# Shaping a nanobody against a YdhG-like protein

The target is a YdhG-like domain-containing protein from Alphaproteobacteria.

Target sequence: MRPFDDPNVASAYEAFAADTRSGALDLRDLVFATAQELQPAVSVTEALRWGQPAYLSPKGTTIRLGGHTSARFALFVHCQTRLIGEFTSAFPGADRIDGNRAILFDEVGQIDPVRHGWLIARALTYHR

Starting nanobody, numbered sequentially along the chain: EVQLVESGGGLVQPGGSLTLSCAASGFTSNINVMAWYRQAPGKKRELVAYIYYDGNTYYMKSVKGRFTISRDNAKNSVYLQMNSLRAEDTAVYYCAASGFLGPGPYWGQGTLVTVSS

Every structure here, and every gain, loss or tie, is a computational estimate rather than a measurement.

## CDR3 and CDR1 against the target's helices

Problem: In the computational model, does the binder mutation S98G tighten or loosen the complex?

Solution: It loosens the modelled complex, so the starting design remains the baseline. Ser98 in CDR3 lightly brushes the target's Val114 and Trp118, whereas glycine keeps no lasting contact. The small side chain may fill a little space or help the loop hold its shape.

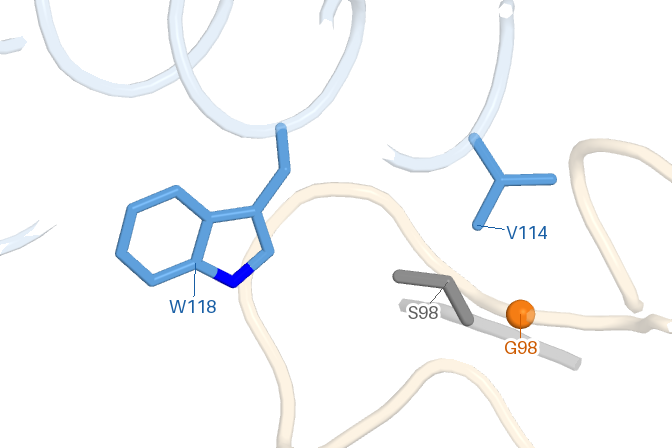
S98G beside target Val114 and Trp118, with the old side chain in gray, the new in orange and target residues in blue. These views use one predicted model apiece and draw its polar contacts as dashes; a bond that most other predictions lack is treated as absent in the text.

Problem: Is L101Q predicted to be deleterious to binding?

Solution: Yes, severely. The binder's Leu101 rests against target Leu38 and Thr125, and with glutamine the nanobody can no longer be placed reliably. A polar amide probably suits this patch less well than a hydrocarbon side chain does.

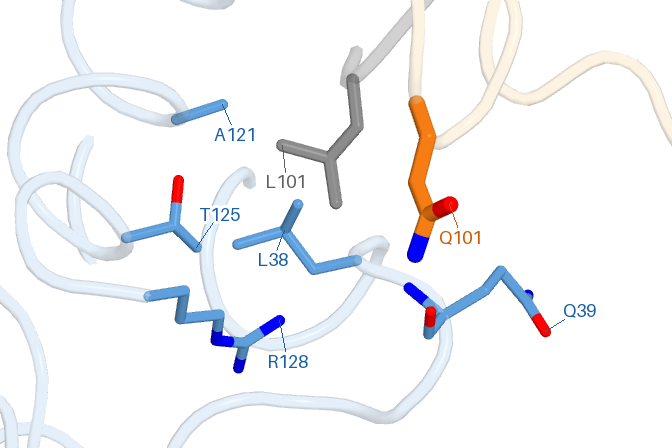
L101Q laid onto the earlier design's pose, with target Leu38, Gln39, Ala121, Thr125 and Arg128.

Problem: Does N32A leave predicted binding intact?

Solution: Yes, essentially untouched, and the baseline stays. Asn32 in CDR1 hydrogen-bonds to the backbone of target Glu37, which alanine only grazes. Meanwhile, binder Phe100 gains a backbone hydrogen bond to target Arg122, and binder Leu101 settles against Ala121 and Arg122, perhaps offsetting the loss.

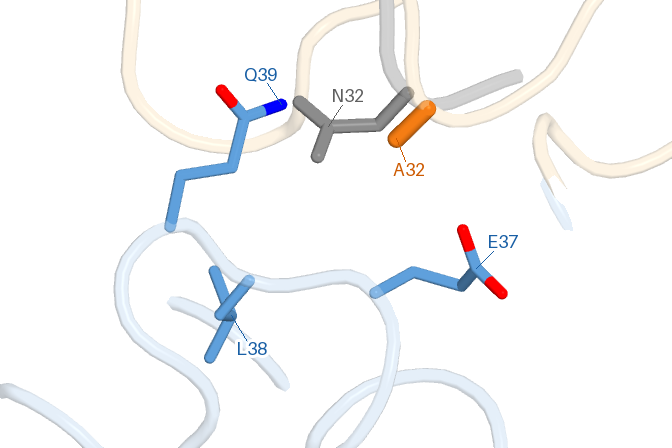
N32A near target Glu37, Leu38 and Gln39.

Problem: Does V33I tighten or loosen the modelled complex?

Solution: It tightens the complex in the model, and this design becomes the baseline. The binder's Val33 contacts target Val114, while isoleucine reaches both Val114 and Pro113. One extra carbon seems to cover this nonpolar patch more fully while keeping valine's branched shape.

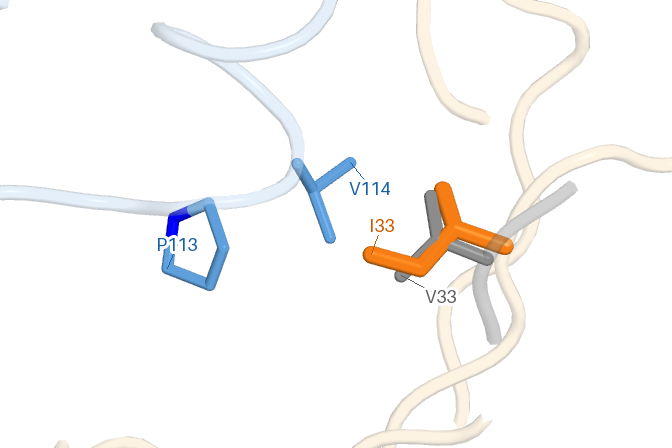
V33I with target Pro113 and Val114.

## The tyrosines of CDR2

Problem: Is Y52F expected to harm binding?

Solution: Yes, greatly. Either ring lies against target Ala33 and Glu37, but with phenylalanine, binder Phe100 loses contact with Glu37 and binder Leu101 loses its backbone hydrogen bond to target Arg122. The tyrosine hydroxyl may help seat the wider interface, although the contacts at position 52 do not show how.

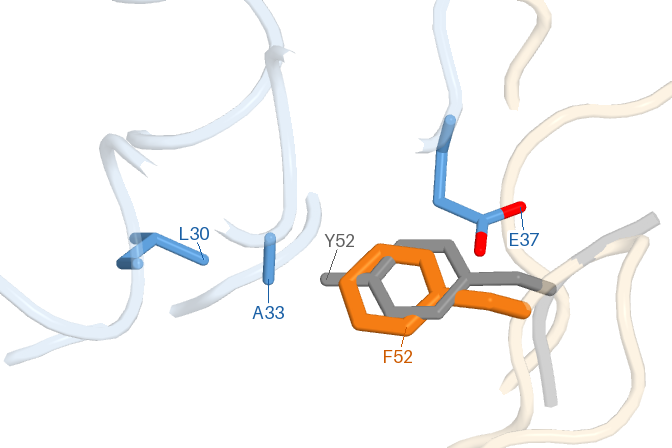
Y52F with target Leu30, Ala33 and Glu37.

Problem: Does computed binding survive Y50I intact?

Solution: No, it is badly impaired. The binder's Tyr50 lies against target Pro113, and isoleucine touches Val114 as well. Elsewhere, however, binder Ile33 parts from Pro113, binder Tyr52 parts from target Ala33, and binder Gly102 loses its backbone hydrogen bond to target Trp118. Aromatic rings stack well on proline, and a branched replacement may shift how the nanobody sits.

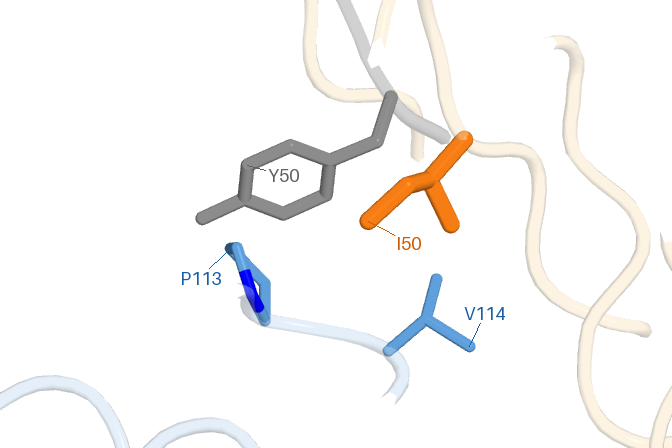
Y50I with target Pro113 and Val114.

## The glycines of CDR3

Problem: In the model, does G102P make the complex tighter or looser?

Solution: Much looser, by prediction. The backbone of binder Gly102 hydrogen-bonds to target Trp118 and Arg122, and the proline design finds no dependable binding position. Proline has no backbone NH and restricts backbone angles, either of which could disrupt this arrangement.

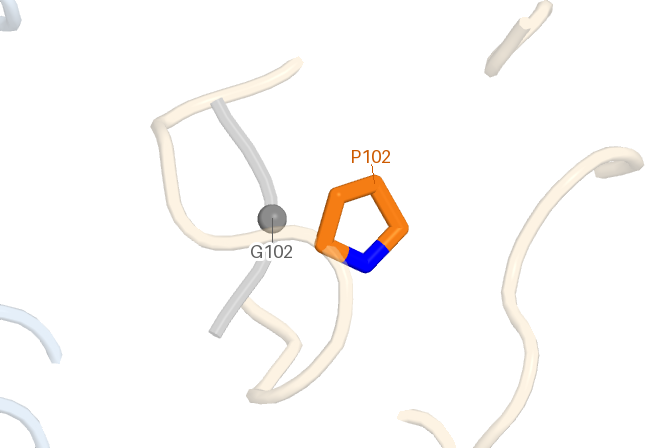
G102P, with no target residue close enough to be drawn.

Problem: Is G104D deleterious to modelled binding?

Solution: Yes, strongly. The binder's Gly104 only skims target Phe91 and Trp118, yet with aspartate the arrangement of the complex becomes uncertain. A charge may be unwelcome beside these aromatic rings, or the loop may need a bend that glycine makes easily.

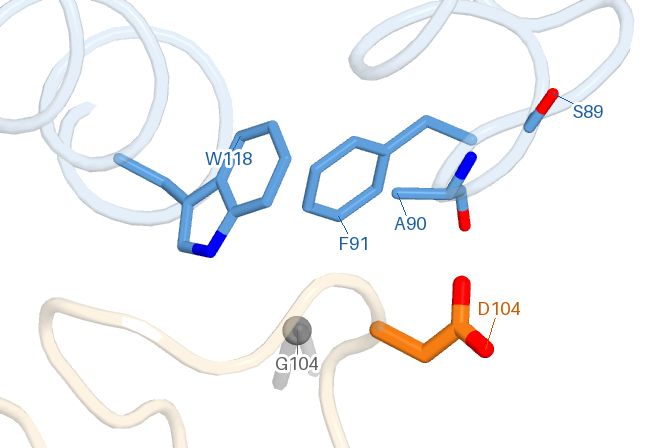
G104D near target Ser89, Ala90, Phe91 and Trp118.

## Around the target's Glu37, Gln39 and Trp118

Problem: Does D54Y preserve predicted binding?

Solution: No, it impairs it. Asp54 in CDR2 places a negative charge near the target's negative Glu37. Tyrosine removes that charge, leans on Glu37 and makes a backbone hydrogen bond to it, but binder Phe100 loses its own contact with Glu37. The bulky ring may cost more than the relief of repulsion earns.

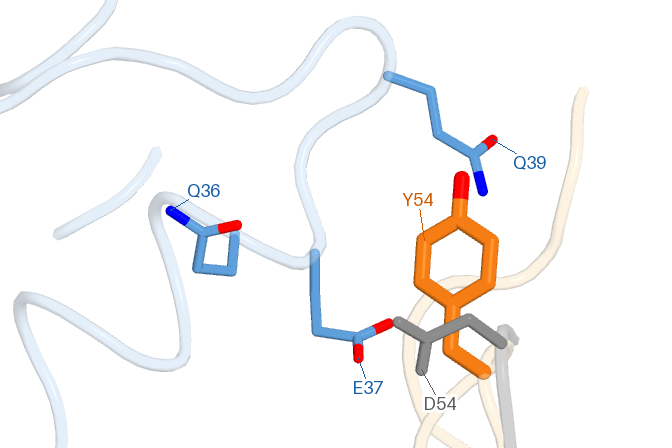
D54Y with target Gln36, Glu37 and Gln39.

Problem: Does N30G strengthen or weaken the computed complex?

Solution: It weakens it sharply in the model. Asn30 in CDR1 hydrogen-bonds to target Gln39, and the glycine design cannot be positioned with confidence. Losing the amide and making the loop more flexible could both contribute.

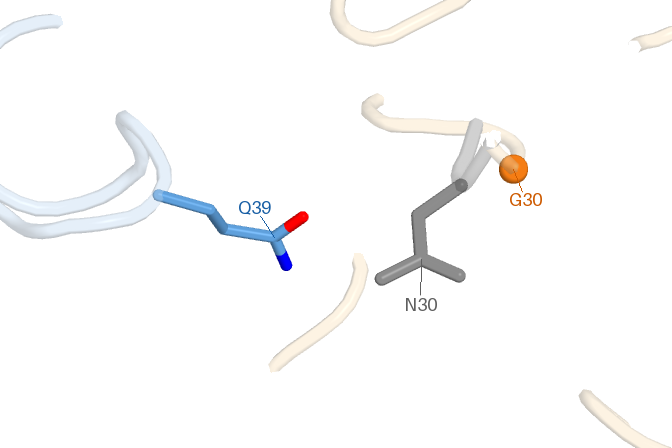
N30G laid onto the earlier design's pose, beside target Gln39.

Problem: Is G102S predicted to damage binding?

Solution: Yes, heavily. Where binder Gly102 offers backbone hydrogen bonds to target Trp118 and Arg122, serine yields no trustworthy placement. Since a small side chain fares poorly just as proline does, the loop probably relies on glycine's compactness or backbone freedom.

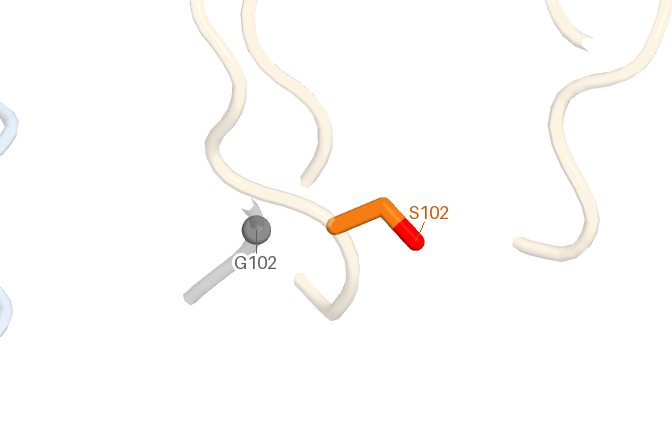
G102S, with no target residue near enough to appear.

Problem: Does D54S leave modelled binding intact?

Solution: Yes, and it improves it, so D54S joins V33I in the baseline. Binder Ser54 replaces the like-charge pairing with hydrogen bonds to target Glu37 from both backbone and side chain. Tyrosine also removes the charge yet does worse, so the benefit seems to require a small, polar replacement.

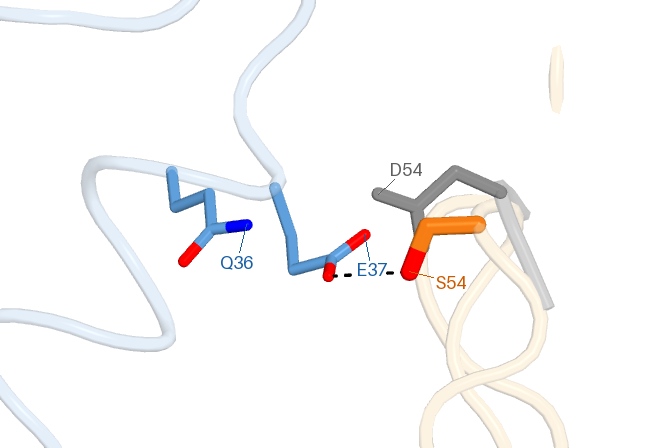
D54S with target Gln36 and Glu37.

Problem: Is S98K computed to tighten or loosen the complex?

Solution: It loosens the modelled complex a great deal. The binder's Ser98 only grazes target Val114 and Trp118, while lysine presses against Trp118, and binder Phe100 gains contact with target Gln39. In CDR1, though, Asn30 loses its hydrogen bond and packing with Gln39, and Asn32 loses its bond to the backbone of target Glu37. With glycine also worse, position 98 appears to favor a small side chain over either a long, charged one or none.

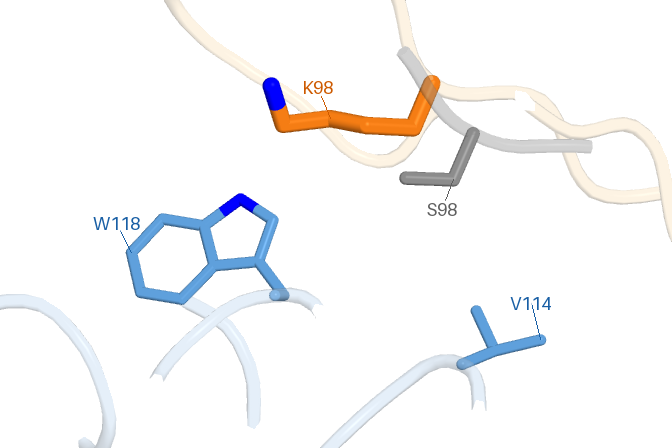
S98K with target Val114 and Trp118.

## Across the three binding loops

Problem: Is Y58G deleterious to predicted binding?

Solution: No, it is advantageous, and it is carried forward with V33I/D54S. Neither tyrosine nor glycine at this CDR2 position holds a lasting contact with the target. Binder Tyr52 even loses contact with target Ala33, and binder Ser54 loses its backbone bond to Glu37. The contacts do not explain the gain.

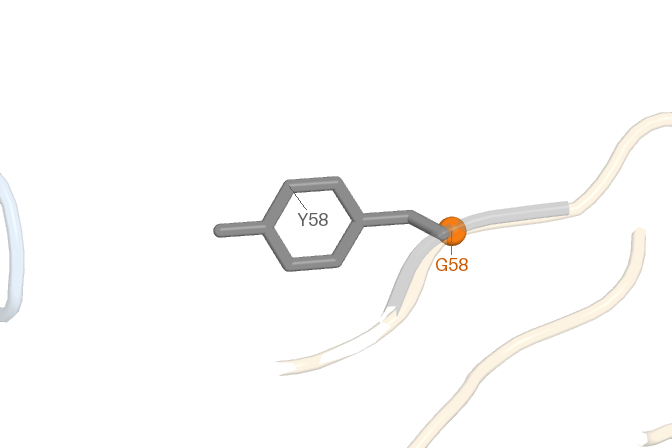
Y58G, with no target residue within drawing range.

Problem: Does N32D keep computed binding intact?

Solution: Yes, it is about the same, and the baseline keeps asparagine. Aspartate gives up the hydrogen bond to the backbone of target Glu37 and merely brushes Glu37 and Gln39. Binder Asn30 and Tyr53 also stop packing against Gln39. Together with N32A, this suggests that the bond from position 32 is dispensable.

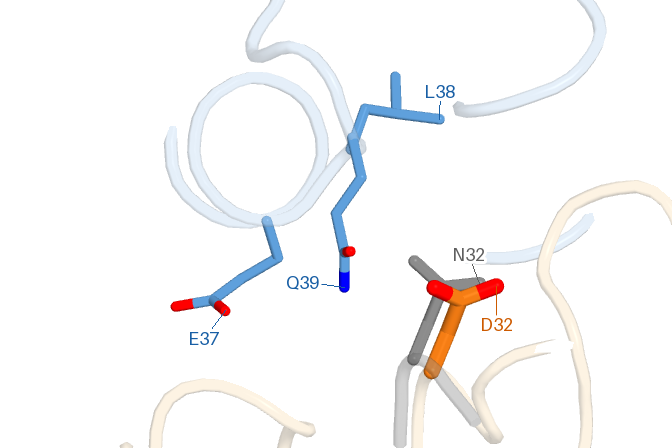
N32D near target Glu37, Leu38 and Gln39.

Problem: In the model, does F100W tighten or loosen the complex?

Solution: Neither; the predicted strength is about the same, and Phe100 stays. This binder residue nestles among target Thr34, Glu37, Leu38, Gly117 and Ala121, with a backbone hydrogen bond to Arg122. Tryptophan keeps all of these and adds Trp118. Binder Tyr37 also gains contact with target Val114, while binder Asn32 loses its bond to Glu37. The site seems to accept a larger ring without rewarding it.

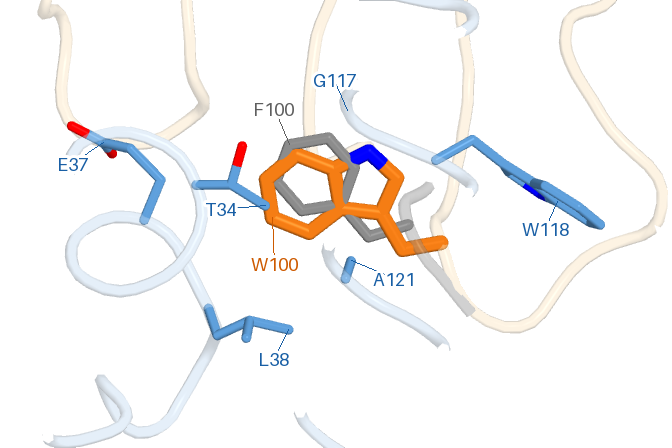
F100W among target Thr34, Glu37, Leu38, Gly117, Trp118 and Ala121.

Problem: Is Y53S expected to be deleterious to binding?

Solution: No, it is neutral, and the baseline is unchanged. The binder's Tyr53 rests against target Gln39, whereas serine hydrogen-bonds to it. One kind of contact apparently substitutes for the other.

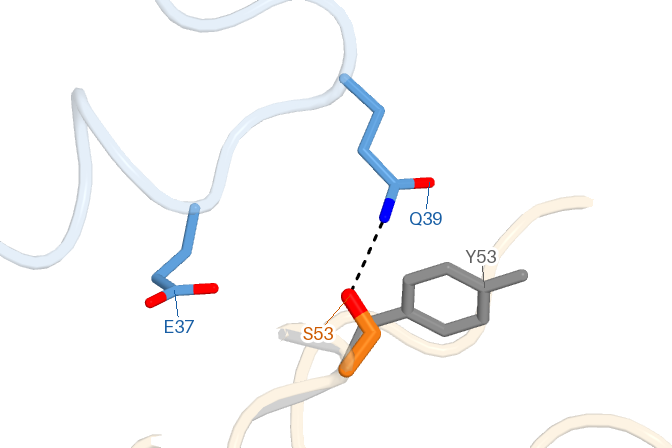
Y53S with target Glu37 and Gln39.

Problem: On the baseline that now includes D54S and Y58G, does G102S leave predicted binding intact?

Solution: No, it impairs it, though less drastically than before. Binder Ser102 keeps the backbone hydrogen bonds to target Trp118 and Arg122, and binder Ser54 regains its backbone bond to Glu37, but binder Pro105 loses contact with target Val114. A side chain at position 102 may distort CDR3 even when the hydrogen bonds survive, and glycine stays.

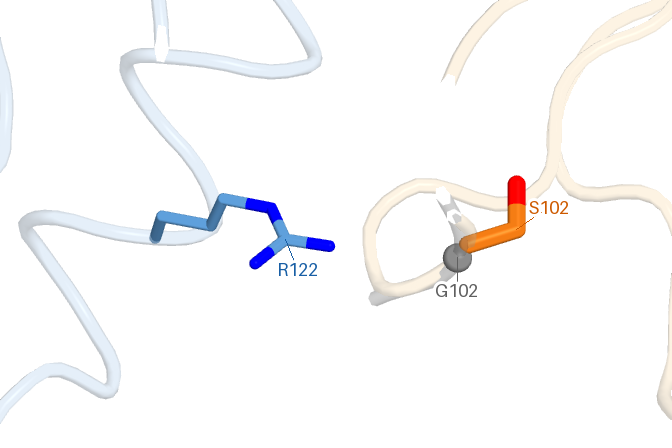
G102S beside target Arg122.

## The whole interface

The best design overall is V33I/D54S/Y58G, which is predicted to bind far better than the start and has a confidently modelled interface.

Final sequence: EVQLVESGGGLVQPGGSLTLSCAASGFTSNINIMAWYRQAPGKKRELVAYIYYSGNTGYMKSVKGRFTISRDNAKNSVYLQMNSLRAEDTAVYYCAASGFLGPGPYWGQGTLVTVSS

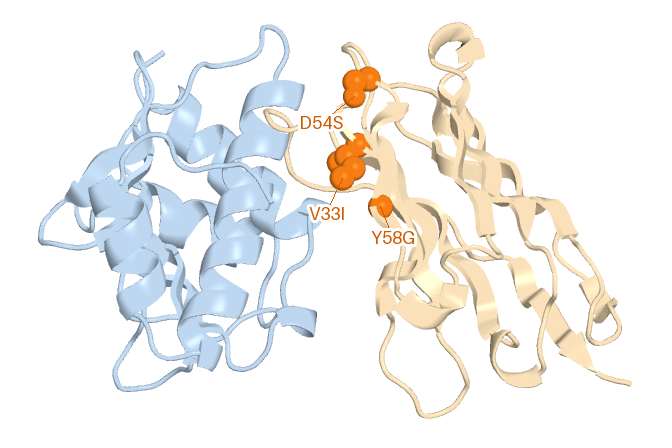
The final complex, with the target in pale blue, the binder in pale orange and the side chains that differ from the start as orange spheres.

The predictions favor a binder that covers the target's helices with nonpolar side chains. In CDR3, that means an aromatic ring at position 100, either phenylalanine or tryptophan, with leucine preferred to glutamine at 101. Around target Pro113 and Val114, they favor binder Ile33 and Tyr50. Binder Leu47 and Pro105 also cover this patch, and binder Tyr37 hydrogen-bonds to target Asp112, though no mutation tests these three.

Near target Glu37 and Gln39, the predictions favor polar groups on the binder: Asn30, Tyr52 with its hydroxyl, and a small, uncharged hydrogen-bonding residue at 54 in preference to aspartate or tyrosine. Positions 32 and 53 tolerate the replacements tried, and glycine is preferred to tyrosine at 58 for reasons that remain unclear.

The predictions also argue against disturbing the small residues of CDR3, namely Ser98, Gly102 and Gly104, and against judging a mutation by its own contacts alone. Y50I, D54Y and S98K each add contact locally, lose it elsewhere and weaken computed binding.